Target, a bacterial DNA polymerase beta domain protein region: MAKMKERIPFSEAQKMVEKIREILEKEKVEFGIYGSFIRREATIGDIDILVNEKDYERVKNILKNLPFYERIEIYYLPEEFKNSWESFALYLIGSGKFNVWLRGIAKRKNFLLNQYGLFNRNTGELITTKEKEIFEILGVKFIPYEKRKEIFKKEWKNYSYSPCNGS

Starting minibinder: MKKPHRLKPEELLAFLAFIVKQFEKVKSLLTFEELYKLFDKIIKEYGEKHNAHPGDVLWVKRQLYFKIDKYIKDKQ

Modelled complex:
Amino acid sequence: MAKMKERIPFSEAQKMVEKIREILEKEKVEFGIYGSFIRREATIGDIDILVNEKDYERVKNILKNLPFYERIEIYYLPEEFKNSWESFALYLIGSGKFNVWLRGIAKRKNFLLNQYGLFNRNTGELITTKEKEIFEILGVKFIPYEKRKEIFKKEWKNYSYSPCNGS
Amino acid sequence: MKKPHRLKPEELLAFLAFIVKQFEKVKSLLTFEELYKLFDKIIKEYGEKHNAHPGDVLWVKRQLYFKIDKYIKDKQ
């Protein structure tokens, strides 16, 4: 069905998330739920789920029978990047504008940041996949998930202690 | 006029997988210099075709260079 998905209130999404957690916990699947939901946006579009690659097809099959399956976006952590859970979660948490902002800081400090980790920009060497270490290395105080909403974009620089502007 | 965009996770994986697959096909058939030259071209062309953000293109390039360096070192 190629129907465009309308956004729903957080409280309605919360009920859907509760159902998903119940199902996946009974199946003993390692998972995380991220996206706008974990940022606590007032309205929610997609419910973004991260699983390990080995569980991807099983989770799809289990969840496809839910009446709200069309809202569910299932991402998987590839086996070759199995240690990148936190950096992948960071990517999924967003917001999209937050990711752009943080990646810009990474670039200016000669890094590459993506869902698989923080990498040396020149060599491609992996430096870390851990969220707190990414913030620390980039010179940014940890920003709570709720503060990563686009509406707080003007505040994000207040978390930075890098003297990039030298003023 | 299309702006480059960040590839979705599945798209970036497909990019890397395609490049690695091409490397595995030809690695024993080409010299050291030929491998880098060929893959600089292939990665650039793929990125342009998919309008991929330069950061994604660079990341794929760096990941492949690591594999080429390892292959050549192991062969020596």

All structures and effects on binding described here came from computational prediction, and are presumably sensible estimates rather than measurements.

## Round 1: Leu13Asp

The mutation modeled was Leu13Asp, and it appeared to impair binding severely. In the starting design, which served as the baseline, Leu13 on binder helix 1 lay against target Tyr76, Pro78, Phe81 and Tyr116. With aspartate there, the binder could not be placed reliably, probably because burying a charge among these rings is costly. The baseline was kept.

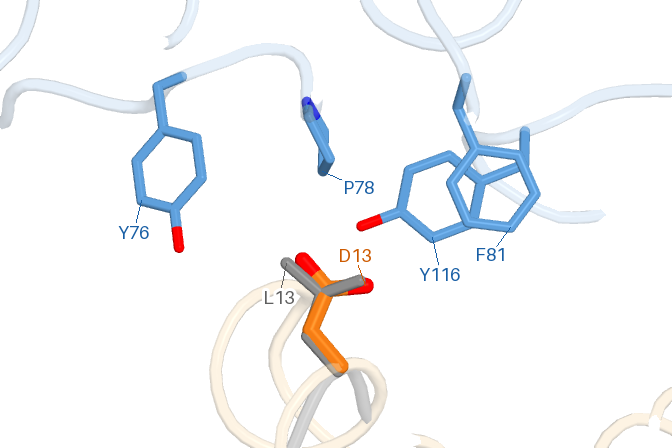
Leu13Asp overlaid on the earlier design's pose, with the old side chain in gray, the new one in orange, and target Tyr76, Pro78, Phe81 and Tyr116 in blue. Throughout, dashed lines are the polar contacts of just the one model drawn; the text follows the consensus of the predictions, so the two can differ.

## Round 2: Leu13Tyr

With Leu13Tyr, the binder ended up with better predicted binding. Tyrosine retained leucine's contacts with target Pro78 and Phe81 but not those with Tyr76 and Tyr116, while binder Gln63 newly met target Phe119. An aromatic ring may suit the proline and phenylalanine surfaces, although this exchange of contacts did not clearly explain the gain. The variant became the baseline.

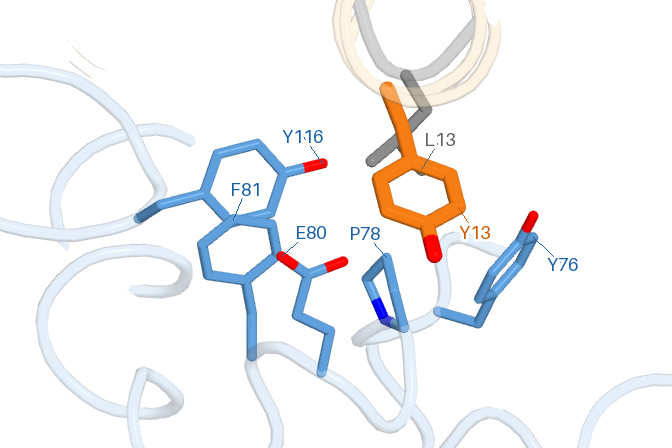
Leu13Tyr beside target Tyr76, Pro78, Glu80, Phe81 and Tyr116.

## Round 3: Phe66Asn

Carrying Phe66Asn, the binder was predicted to bind about as before. Phe66, on binder helix 3, had rested against Glu125 in a target loop. Asparagine instead formed a hydrogen bond to the backbone of target Thr123, and binder Gln63 lost contact with target Phe119. The polar bond may have roughly offset the lost packing. The mutation was not carried forward.

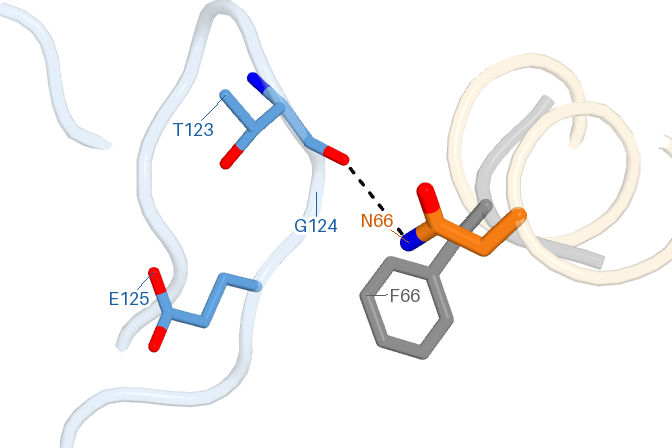
Phe66Asn beside target Thr123, Gly124 and Glu125.

## Round 4: Leu58Lys

When Leu58Lys was made, computed binding went down sharply. Leu58, on binder helix 3, had nestled against target Leu112 and Arg121, whereas the lysine variant had no dependable bound arrangement. A positive charge was probably ill suited to a site between a hydrophobic side chain and an arginine. The baseline was unchanged.

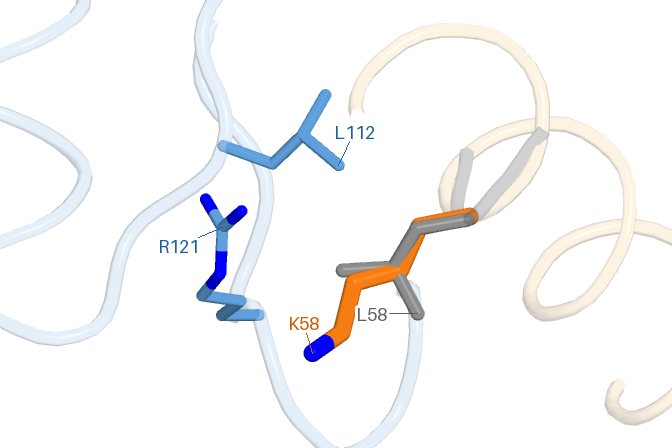
Leu58Lys with target Leu112 and Arg121.

## Round 5: Phe66Ile

Once Phe66Ile was introduced, the binder was expected to bind better. The contact made by binder position 66 moved from target Glu125 to Gly124, and binder Gln63 again parted from target Phe119. Glycine leaves the backbone accessible, and a compact hydrophobic residue may have fitted there better than either a large ring or a polar amide. The baseline now carried Leu13Tyr/Phe66Ile.

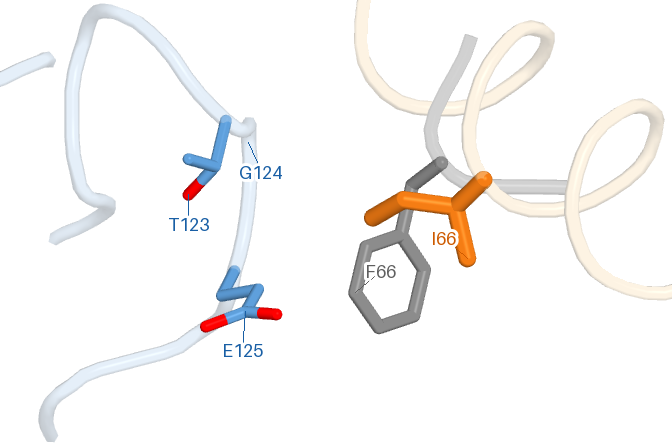
Phe66Ile next to target Thr123, Gly124 and Glu125.

## Round 6: Leu12Phe

Following Leu12Phe, the modeled complex was far less stable. Leu12, on binder helix 1, had only grazed target Asn114, Gln115 and Tyr116, while phenylalanine pressed against Gln115.

The neighboring binder Tyr13 also changed partners. It lost its contacts with target Glu80 and Phe81, including a hydrogen bond to Glu80 present in the current baseline, and instead lay against target Tyr76 and hydrogen-bonded to its backbone. The added bulk may have shifted how helix 1 was seated. The mutation was dropped.

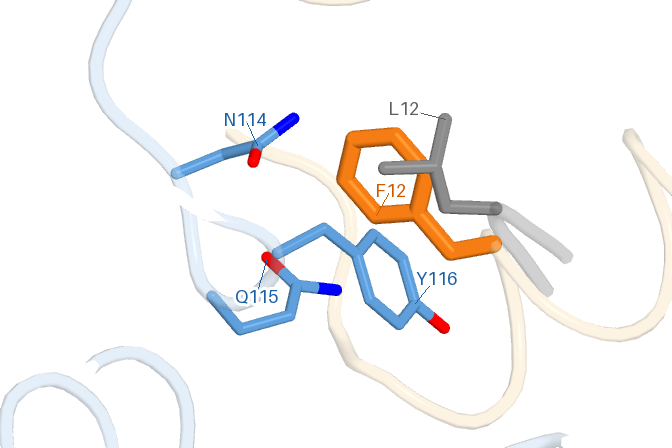
Leu12Phe near target Asn114, Gln115 and Tyr116.

## Round 7: Leu58Val

This round modeled Leu58Val, which appeared to impair binding. Valine still touched target Leu112 but no longer reached Arg121, and binder Arg62 lost its hydrogen bond to the Arg121 backbone. Hydrophobic character alone thus seemed insufficient without leucine's extra length. The baseline kept Leu58.

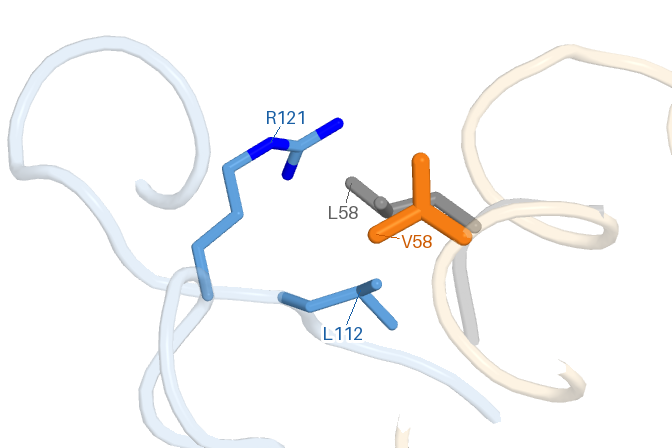
Leu58Val with target Leu112 and Arg121.

## Round 8: Arg62Ser

As for Arg62Ser, the binder ended up with much worse predicted binding. From binder helix 3, Arg62 had hydrogen-bonded to the backbone of target Arg121 and Asn122 and lain along Asn122, Thr123 and Gly124. No trustworthy placement emerged for the variant. Serine was presumably too short to replace arginine, whose long side chain can deliver several hydrogen bond donors to backbone carbonyls. Arg62 was retained.

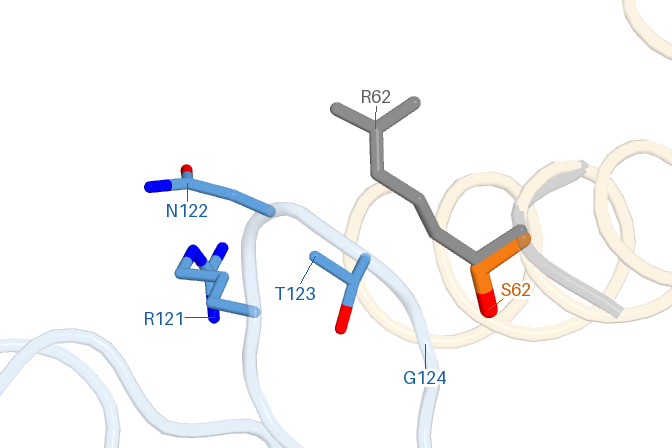
Arg62Ser overlaid on the earlier design's pose, with target Arg121, Asn122, Thr123 and Gly124.

## Round 9: Leu58Gly

Bearing Leu58Gly, the binder was predicted to bind far less readily. Leucine's contacts with target Leu112 and Arg121 disappeared, and glycine made no lasting ones. Binder Arg62 also lost its hydrogen bond to the backbone of target Arg121 and its packing against Asn122.

Together with the milder loss for valine, this suggested that Leu58 both filled space and helped hold Arg62 against the target loop. Glycine may also have loosened the helix. The baseline stood.

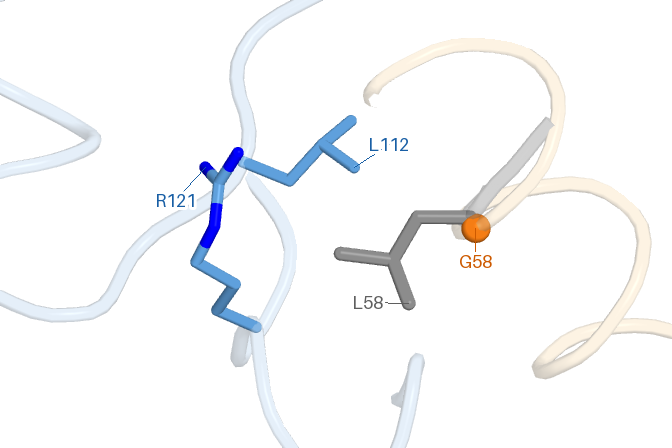
Leu58Gly with target Leu112 and Arg121.

## Round 10: Gly55Asp

When Gly55Asp was made, computed binding went up. Gly55, on binder helix 3, had merely brushed target Leu112, whereas aspartate formed a salt bridge with target Arg121. The gain plausibly came from pairing opposite charges at a position that had contributed little. The baseline became Leu13Tyr/Gly55Asp/Phe66Ile.

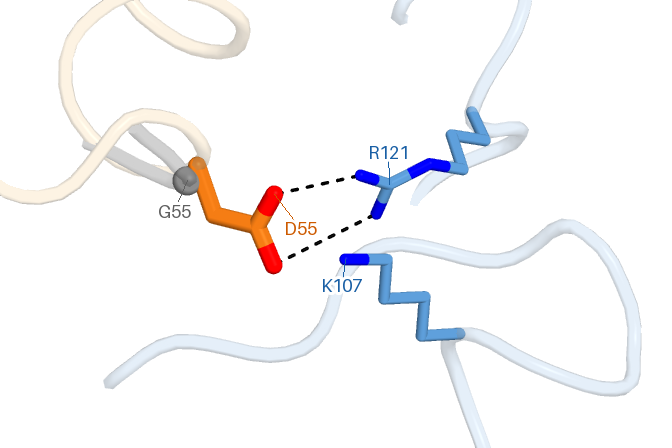
Gly55Asp with target Lys107 and Arg121.

## Round 11: Pro9Tyr

With Pro9Tyr in place, the binder was expected to bind much worse. Pro9, on binder helix 1, sat against target Tyr75, Phe88 and Tyr91. Tyrosine met the same residues, so the contacts did not explain the loss. Proline's small, rigid ring may have fitted this aromatic cluster more closely or helped shape the helix. Pro9 stayed in the baseline.

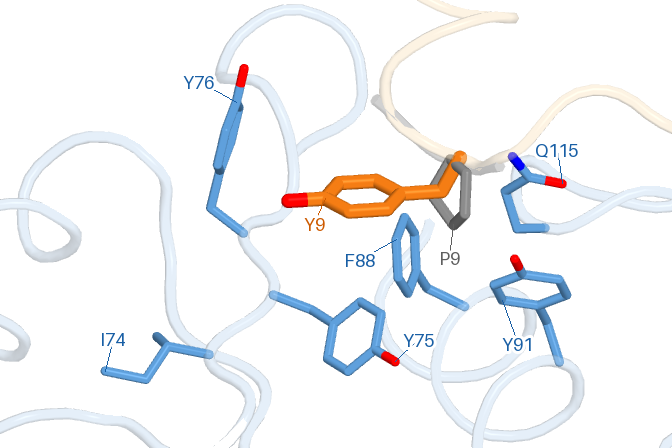
Pro9Tyr among target Ile74, Tyr75, Tyr76, Phe88, Tyr91 and Gln115.

## Round 12: Arg6Lys

Following Arg6Lys, the predicted complex was much less stable. Arg6, in a binder loop, lay against target Arg103 despite their like charges, and lysine did the same. Elsewhere, target Tyr116 gained a hydrogen bond with the backbone of binder Pro9 and a contact with binder Leu12. These changes offered no clear reason for the decline, and the mutation was not kept.

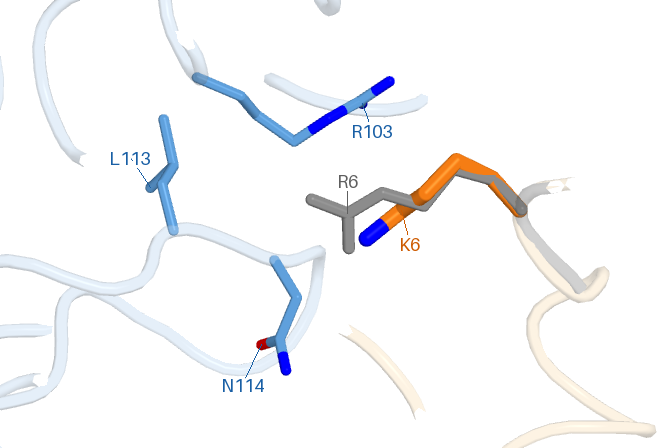
Arg6Lys near target Arg103, Leu113 and Asn114.

## Round 13: Arg6Tyr

The mutation modeled here was Arg6Tyr, and it appeared to leave binding essentially unaffected. Tyrosine preserved the contact with target Arg103, and removing the like charge brought no net benefit. Arginine and tyrosine both have flat groups that can stack on an arginine, which might explain why both fared better than lysine. The baseline kept Arg6.

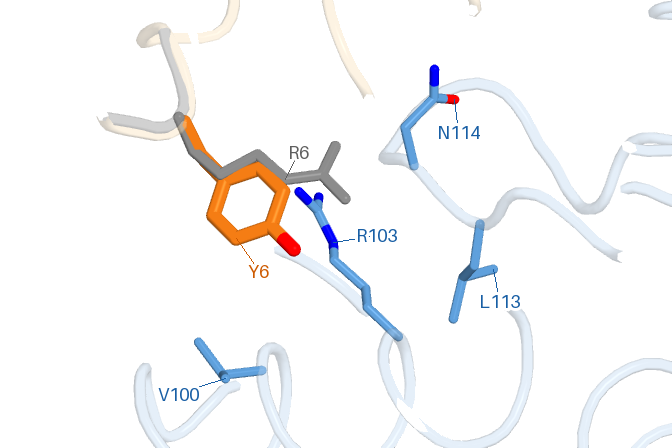
Arg6Tyr near target Val100, Arg103, Leu113 and Asn114.

## Round 14: Tyr13Leu

With the reversion Tyr13Leu, the binder ended up with about the same predicted binding. Tyr13 had touched target Pro78, Glu80 and Phe81 and hydrogen-bonded to Glu80, while leucine touched Tyr76 and Pro78. Tyrosine's advantage from round 2 was therefore not evident alongside binder Asp55 and Ile66, suggesting that it depended on the rest of the interface. The baseline kept Tyr13.

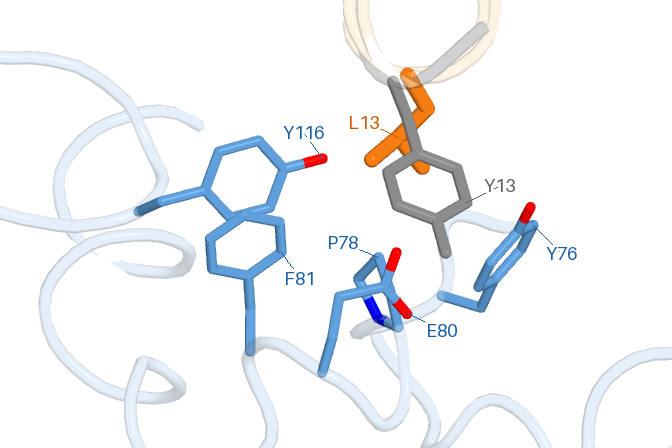
Tyr13Leu beside target Tyr76, Pro78, Glu80, Phe81 and Tyr116.

## Round 15: Asp74Glu

Carrying Asp74Glu, the binder was predicted to bind much as before. Neither residue at this position on binder helix 3 made sustained contact with the target, so lengthening the side chain while preserving its charge probably mattered little. The baseline was unchanged.

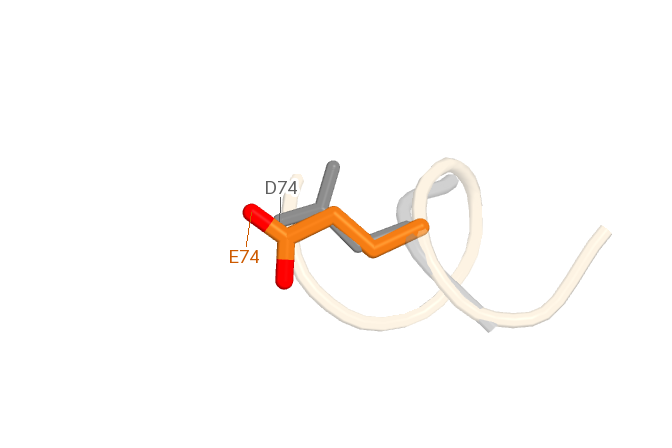
Asp74Glu, with no target residue near enough to be drawn.

## Final design and target preferences

The best design was Leu13Tyr/Gly55Asp/Phe66Ile. It was predicted to bind far better than the starting design, and its interface was modeled with confidence.

Final sequence: MKKPHRLKPEELYAFLAFIVKQFEKVKSLLTFEELYKLFDKIIKEYGEKHNAHPDDVLWVKRQLYIKIDKYIKDKQ

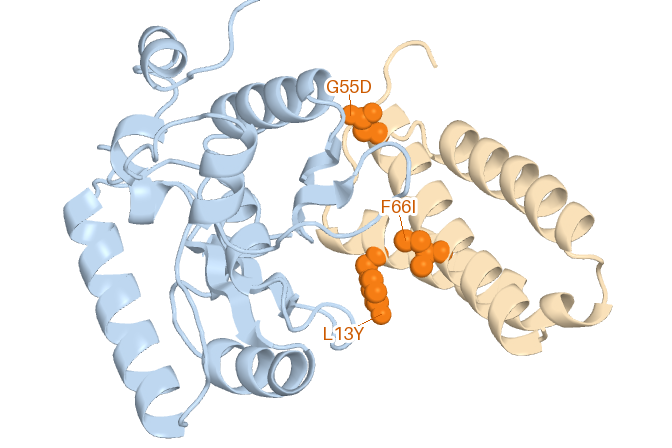
The final complex, with the target in pale blue, the binder in pale orange, and the side chains changed by Leu13Tyr/Gly55Asp/Phe66Ile as orange spheres.

On binder helix 1, the predictions favored uncharged side chains fitted to the target's aromatic surface: proline at position 9 against target Tyr75, Phe88 and Tyr91, and tyrosine or leucine at 13 beside target Pro78. In the preceding binder loop, arginine or tyrosine at position 6 suited target Arg103. Binder Leu16 touched target Phe81, and binder Trp59 on helix 3 spanned target Phe81, Leu112, Tyr116 and Phe119, but neither was varied.

Elsewhere on helix 3, the predictions favored aspartate at 55 to pair with target Arg121, leucine at 58 to reach target Leu112 and Arg121, arginine at 62 to hydrogen-bond to the target loop's backbone, and isoleucine at 66 against target Gly124. Across the binder, they disfavored a negative charge at 13, a positive charge or shorter side chain at 58, serine at 62, lysine at 6, and bulky aromatic rings at 9 and 12.